# A nanobody against a Eubacteriales tail protein

The target, a tail protein from Eubacteriales (possibly a single domain): MDTNYRGYLMKVSDYVVSGKFFQEYKSTPNRQSDLNPWTDSTGLTHRNVLPHTRSTITFTTPPLYLEDKIELQRHFPKRTLVVIEYWNDETNDYASGNFYIPDVEFSVLMSYENTVLYRPITFELIEY

The starting nanobody: EVQLVESGGGLVQAGGSLRLSCVASGIESGLNDAAWYRQPPGNERDWVATIKGDLPAYADSVKGRFTVSRDNAKNTLYLQMNSLEPEDTATYYCWDMDENIWGQGTLVTVSS

The site runs from the target's helical Gly19 and Lys20, over strands bearing Gln23 and Leu109, to a loop carrying Pro62, Pro63 and Tyr65, with acidic Glu67 and Asp68 just beyond. The nanobody's CDR3 covers Gly19, Lys20 and Pro62, its framework meets Gln23, Pro63 and Leu109, and its CDR2 faces Tyr65 and the acids.

Numbering is sequential along each chain and follows no antibody scheme. All structures and binding outcomes here are computational estimates, and none has been measured. Each mutant is made from the best nanobody so far, the reference, and compared with it.

## The CDR loops around target Tyr65 and Gly19

The first mutant changes asparagine 32 to tyrosine, aspartate 33 to tyrosine and leucine 55 to lysine. The modelled interface improves, and this becomes the reference. Tyr33 rests on target Tyr65, replacing a carboxylate close to target Asp68. Lys55 keeps the backbone hydrogen bond and packing with Tyr65 but trades target Tyr112 for Thr115. Residue 32 has no steady contact either way. Relief of charge repulsion is plausible, though the mutations act together.

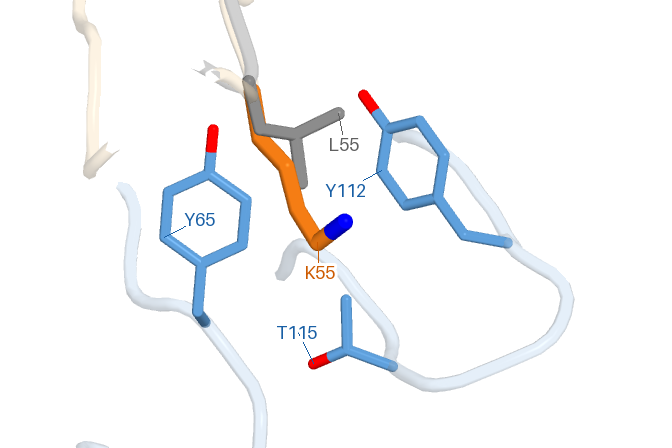
Leucine 55 to lysine, with the old side chain gray, the new one orange, and target Tyr65, Tyr112 and Thr115 blue. Only one of the repeated predictions is pictured each time, with dashes for its possible hydrogen bonds; the discussion ignores those that don't recur across predictions.

With lysine 52 to leucine and asparagine 100 to valine, predicted binding is greatly reduced, and the nanobody cannot be placed reliably. In the reference, Lys52 lies against target Tyr65 and forms salt bridges with Glu67 and Asp68, while Asn100 touches target Gly19. Leucine cannot pair with acids, which is a likely cost.

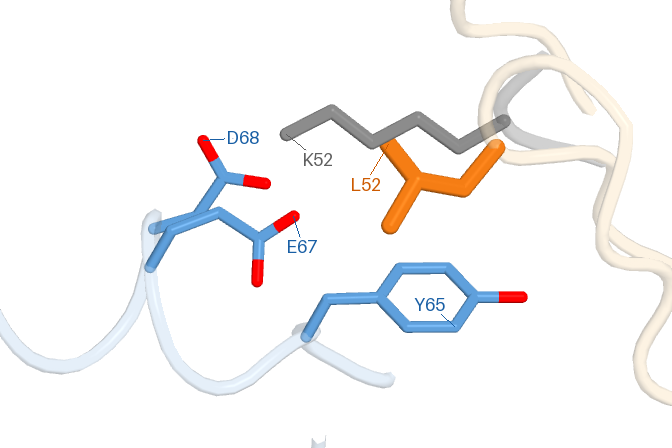
Lysine 52 to leucine, overlaid on the reference pose near target Tyr65, Glu67 and Asp68.

Combining tyrosine 33 to tryptophan, lysine 55 to glutamate and alanine 57 to serine ranks far lower, with no dependable pose. The first two positions normally lean on target Tyr65, which Ala57 only grazes. The indole may be too large, and glutamate may be unwelcome near an acidic patch.

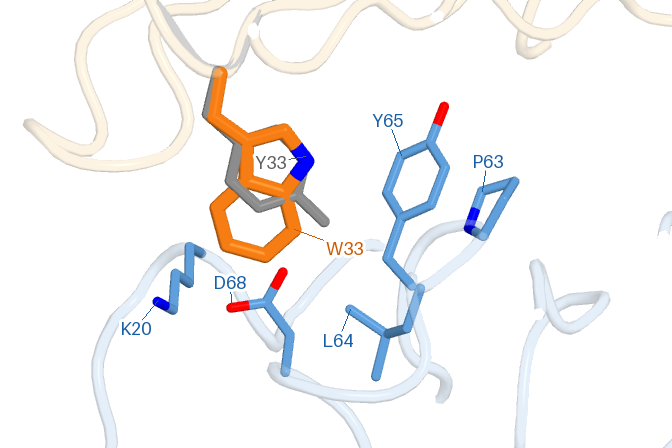
Tyrosine 33 to tryptophan, overlaid on the reference pose near target Lys20, Tyr65 and Asp68.

Tyrosine 33 to arginine with asparagine 100 to glutamine makes the modelled interaction much weaker. Arginine might be expected to reach target Asp68, but no trustworthy pose emerges to show it. The mutant gives up a ring against target Tyr65 and lengthens the amide beside Gly19, and either could matter.

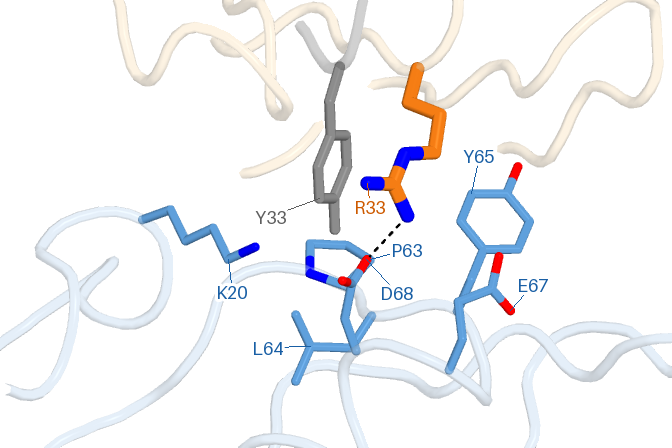
Tyrosine 33 to arginine beside target Tyr65, Glu67 and Asp68.

In CDR3, methionine 97 to phenylalanine accompanies asparagine 100 to phenylalanine. The modelled interface deteriorates sharply and its geometry becomes uncertain. Met97 sits on target Pro62 and Asn100 on target Gly19, and two rigid rings may not fit where these slimmer side chains do.

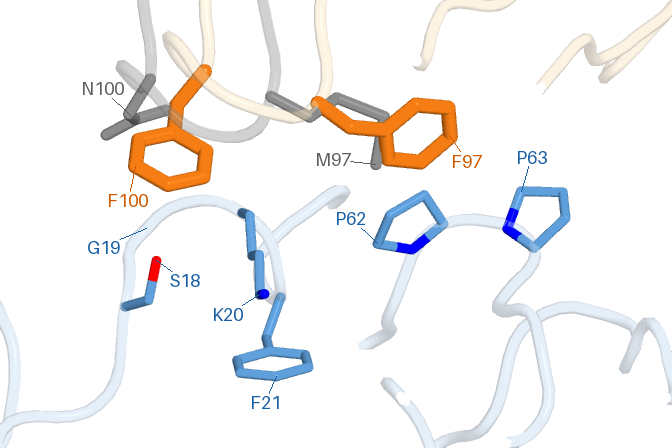
Methionine 97 and asparagine 100, each changed to phenylalanine, near target Gly19 and Pro62.

Next come tyrosine 33 to phenylalanine and threonine 50 to arginine, and the mutant ranks far lower, without a settled pose. Position 33 loses only a hydroxyl. At 50, a small residue that skims target Tyr65 becomes long and charged, perhaps a poor match for the nonpolar target Pro63 and Leu117 nearby.

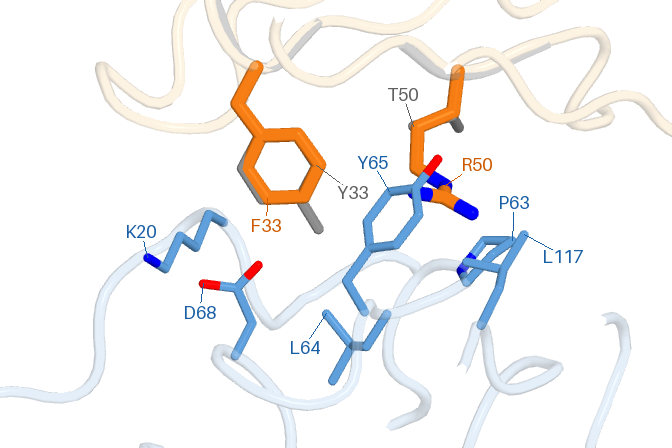
Tyrosine 33 to phenylalanine and threonine 50 to arginine, overlaid on the reference pose near target Pro63, Tyr65 and Leu117.

Pairing tyrosine 33 to phenylalanine with aspartate 98 to tyrosine also reduces predicted binding greatly, leaving the placement unresolved. Asp98 forms a salt bridge with target Lys20 that tyrosine cannot replace. The missing hydroxyl at 33 is shared with the previous mutant, however, so it remains a suspect too.

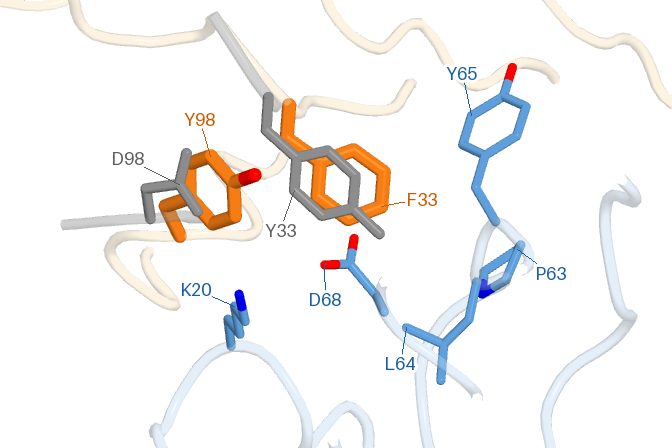
Tyrosine 33 to phenylalanine and aspartate 98 to tyrosine near target Lys20 and Tyr65.

Tyrosine 33 to aspartate and lysine 55 to leucine restore two starting residues. The modelled interaction gets much weaker, with no reliable pose. An acid again replaces the ring on target Tyr65, presumably renewing repulsion from Asp68. Since the nanobody's Tyr32 remains, that mutation alone cannot account for the earlier gain.

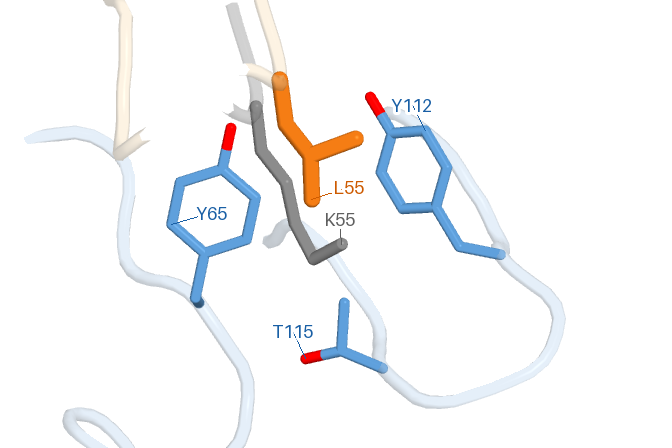
Lysine 55 to leucine beside target Tyr65, Tyr112 and Thr115.

A mutant carrying tyrosine 33 to phenylalanine, lysine 55 to leucine and alanine 57 to valine ranks far lower. All three positions border target Tyr65, so making its surroundings more hydrophobic seems insufficient. Without a credible pose, the loss cannot be traced further.

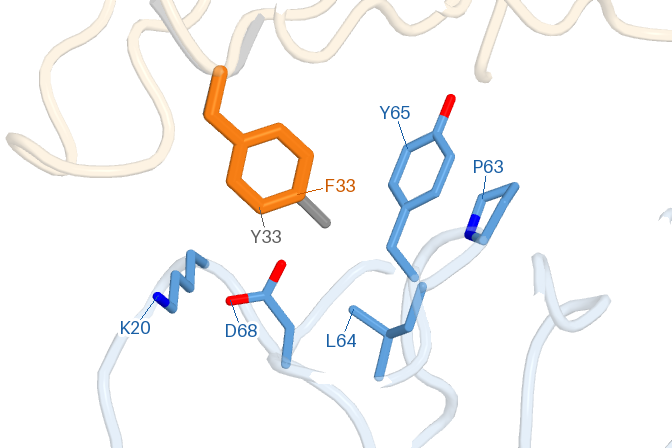
Tyrosine 33 to phenylalanine near target Lys20, Tyr65 and Asp68.

## CDR2 and its neighbours, from target Pro63 to Asp68

On changing threonine 50 to tryptophan and lysine 52 to tyrosine, the modelled interface deteriorates badly and no clear arrangement remains. Tryptophan could enlarge threonine's marginal contact with target Tyr65, but two new rings may crowd it. Tyrosine also lacks the charge that pairs Lys52 with target Glu67 and Asp68.

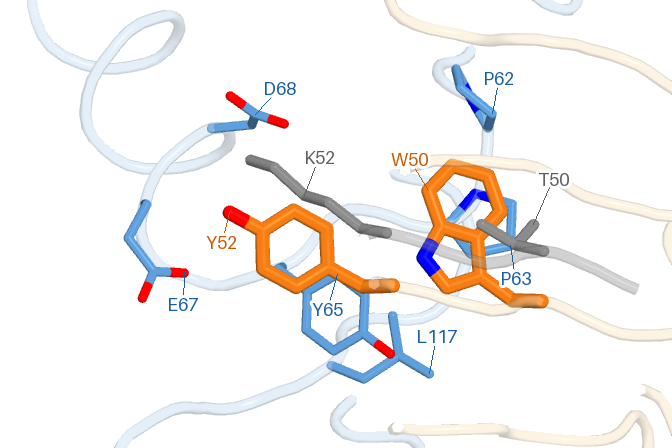
Threonine 50 to tryptophan and lysine 52 to tyrosine near target Pro63, Tyr65, Glu67 and Asp68.

Lysine 52 to valine with alanine 57 to glycine leaves predicted binding far poorer and the pose in doubt. Both side chains shrink, so crowding is a less likely explanation. Ala57 only brushes target Tyr65, Tyr112 and Leu117, which points toward the lost Lys52 salt bridges, although glycine could also loosen the loop.

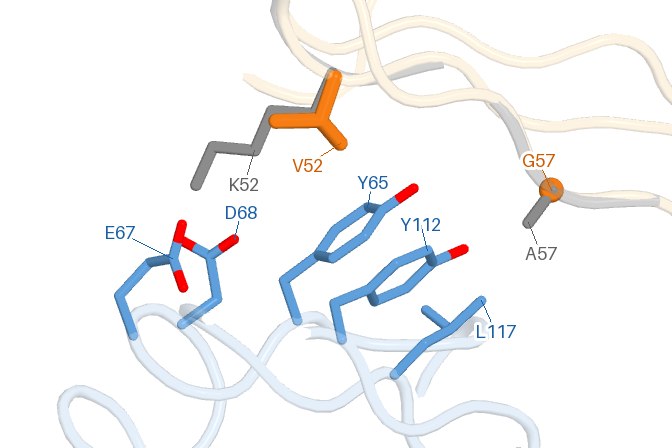
Lysine 52 to valine and alanine 57 to glycine, overlaid on the reference pose near target Tyr65, Glu67, Asp68 and Leu117.

With threonine 50 to phenylalanine and glutamate 99 to arginine, the modelled interaction gets stronger, and both mutations enter the reference. Where threonine hardly reached target Tyr65, Phe50 spans Pro63, Tyr65 and Leu117, a natural setting for a nonpolar ring. Residue 99 has no steady contact before or after, though its charge reversal may contribute.

Elsewhere, nanobody Asp60 gains a salt bridge with target Arg119. Lys52 loses its bridge to target Glu67, and Lys55 loses its backbone hydrogen bond to target Tyr65 and its contact with Thr115.

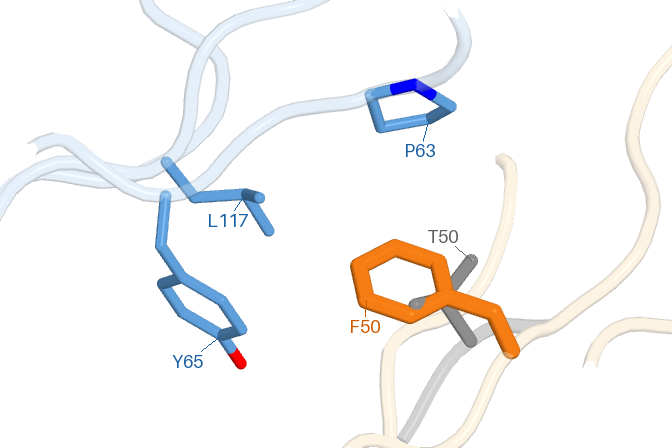
Threonine 50 to phenylalanine beside target Pro63, Tyr65 and Leu117.

Tyrosine 33 to lysine plus proline 56 to isoleucine ranks far lower. Tyr33, which now rests on target Lys20, gives way to a lysine that bridges to target Asp68, and residue 56 brushes target Tyr112 instead of Tyr65. But the pose shifts: Tyr37 loses its packing on target Gln23, and Phe50 comes off target Tyr65 and Leu117. The new ion pair apparently does not repay that loss.

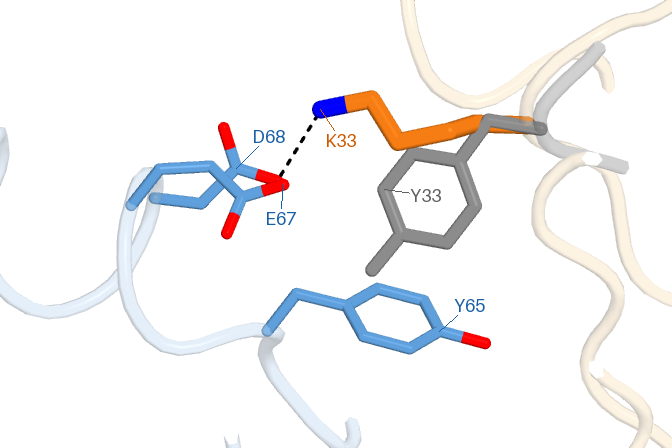
Tyrosine 33 to lysine near target Tyr65, Glu67 and Asp68, with the reference nanobody overlaid on the new pose.

Changing lysine 52 to asparagine and lysine 55 to isoleucine makes the modelled interaction far weaker, with no convincing pose. Both lysines lie against target Tyr65, and Lys52 still pairs with target Asp68. Removing two positive charges probably spoils the match to this acidic edge.

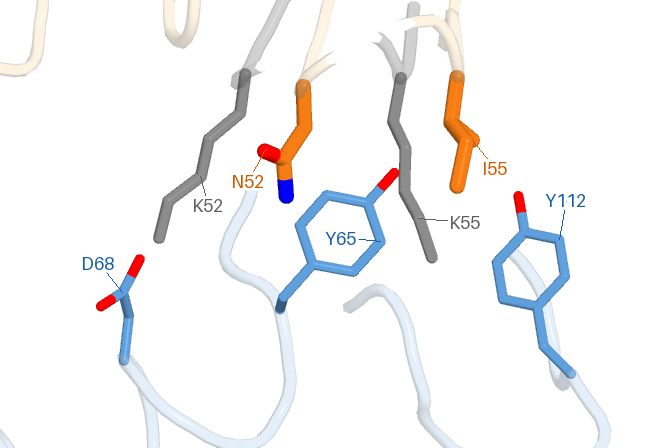
Lysine 52 to asparagine and lysine 55 to isoleucine near target Tyr65, Asp68 and Tyr112.

When lysine 55 to isoleucine comes with asparagine 100 to serine, predicted binding again falls steeply. Ser100 keeps the contact with target Gly19 and adds a hydrogen bond to the Lys20 backbone, while Ile55 scarcely reaches target Tyr65. The loss of lysine's reach or charge seems the likelier cause, though serine is not cleared.

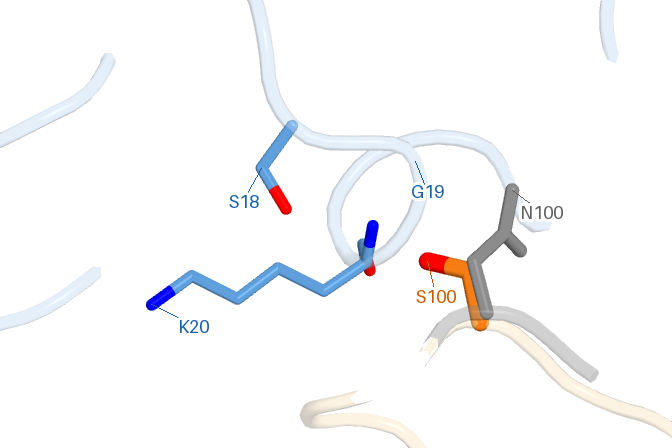
Asparagine 100 to serine beside target Ser18, Gly19 and Lys20.

Tyrosine 33 to histidine, lysine 55 to phenylalanine and methionine 97 to histidine together make the modelled interface deteriorate severely. The original residues touch target Lys20, Tyr65 and Pro62, respectively. Rings may adapt less well than the flexible lysine and methionine, but the pose is too uncertain to tell.

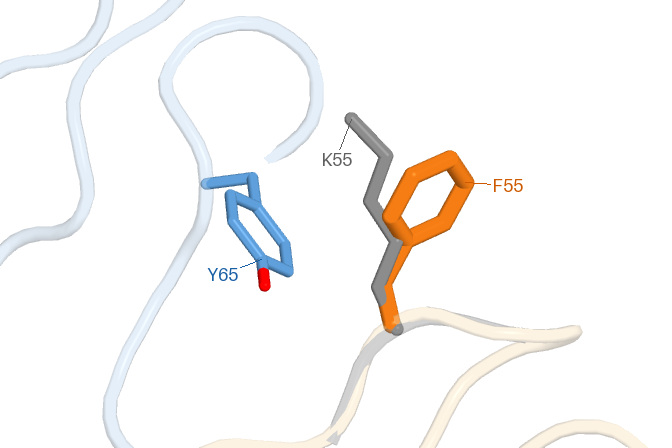
Lysine 55 to phenylalanine, overlaid on the reference pose beside target Tyr65.

Alanine 34 to valine with proline 56 to tyrosine ranks higher and becomes the reference. The contacts do not explain this: residue 34 makes no steady contact in either form, and Tyr56, like the proline, only grazes target Tyr65. An effect on the nanobody's own packing or loop shape is possible.

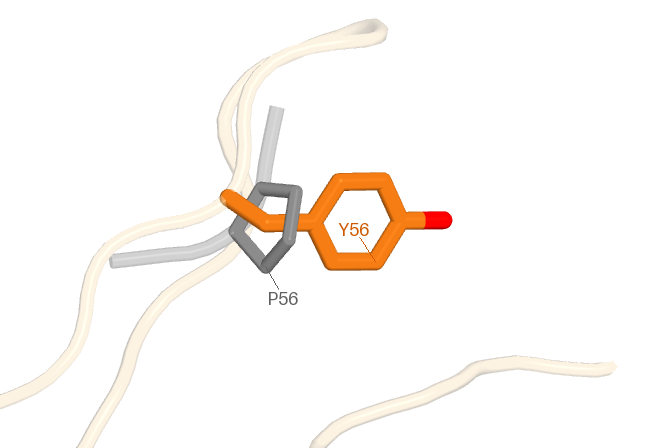
Proline 56 to tyrosine, with no target residue near enough to draw.

After tyrosine 33 to serine, phenylalanine 50 to tyrosine and lysine 55 to threonine, predicted binding is much reduced and the placement unreliable. The shorter residues at 33 and 55 probably fall short of target Lys20 and Tyr65. Tyr50 also brings a hydroxyl to the largely nonpolar patch of target Pro63, Tyr65 and Leu117.

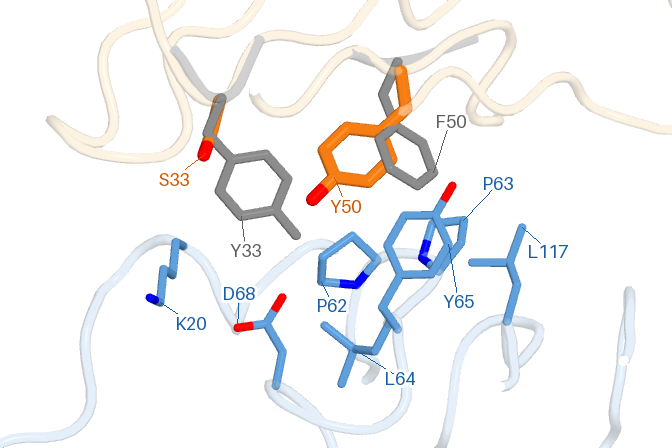
Phenylalanine 50 to tyrosine and tyrosine 33 to serine, overlaid on the reference pose near target Lys20, Pro63, Tyr65 and Leu117.

Phenylalanine 50 to isoleucine, tyrosine 56 to methionine and alanine 57 to valine leave predicted binding essentially unchanged, so the reference stands. Ile50 retains only target Pro63, and Met56 has no steady contact. Val57, however, settles against target Leu117, which alanine merely brushed, so two aliphatic residues may share the work of one ring.

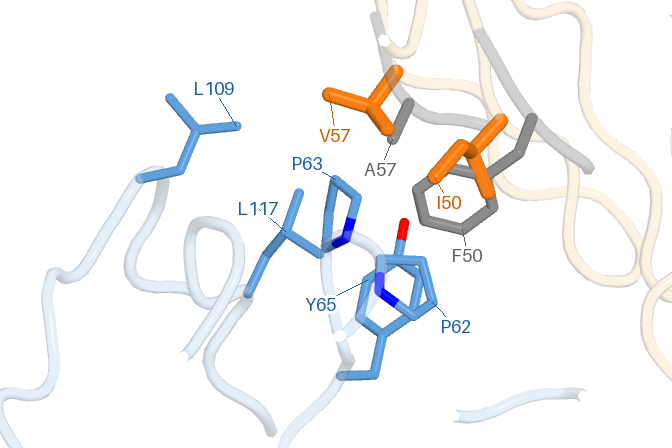
Phenylalanine 50 to isoleucine and alanine 57 to valine near target Pro63, Tyr65 and Leu117.

## The whole interface

The best design carries Tyr32, Tyr33, Val34, Phe50, Lys55, Tyr56 and Arg99. It ranks far higher than the start, and its interface is predicted with confidence.

Its sequence: EVQLVESGGGLVQAGGSLRLSCVASGIESGLYYVAWYRQPPGNERDWVAFIKGDKYAYADSVKGRFTVSRDNAKNTLYLQMNSLEPEDTATYYCWDMDRNIWGQGTLVTVSS

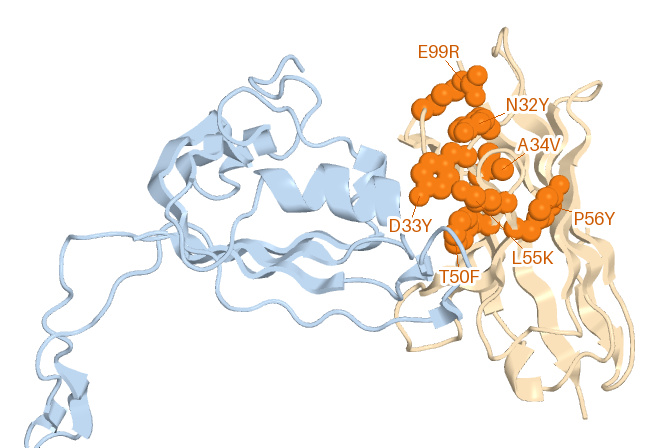
The final complex, with the target pale blue, the nanobody pale orange and side chains that differ from the start as orange spheres.

The predictions favor a binder that covers the target's prolines and neighbouring leucines with nonpolar side chains. Nanobody Trp47 lies on target Pro63, Leu109 and Pro120, Trp95 on Lys20, Phe22, Gln23 and Pro62, and Phe50 on Pro63, Tyr65 and Leu117. The nanobody's Tyr37 and Asp46 hydrogen bond to target Gln23, and its Asp60 pairs with Arg119. Of these positions only 50 is varied, so the case for the others rests on modelled contacts.

Around that core, the favored binder has tyrosine at 33 against target Lys20, lysine at 52 paired with Asp68, and lysine at 55 along Tyr65. It keeps methionine at 97 and asparagine at 100 over target Pro62 and Gly19.

The predictions argue against replacing Tyr33 or either lysine, adding acids near target Asp68, placing rings at both 97 and 100, or gaining a salt bridge at the expense of core packing. Because every mutant combines mutations, these preferences are firmer for the combinations than for any single residue.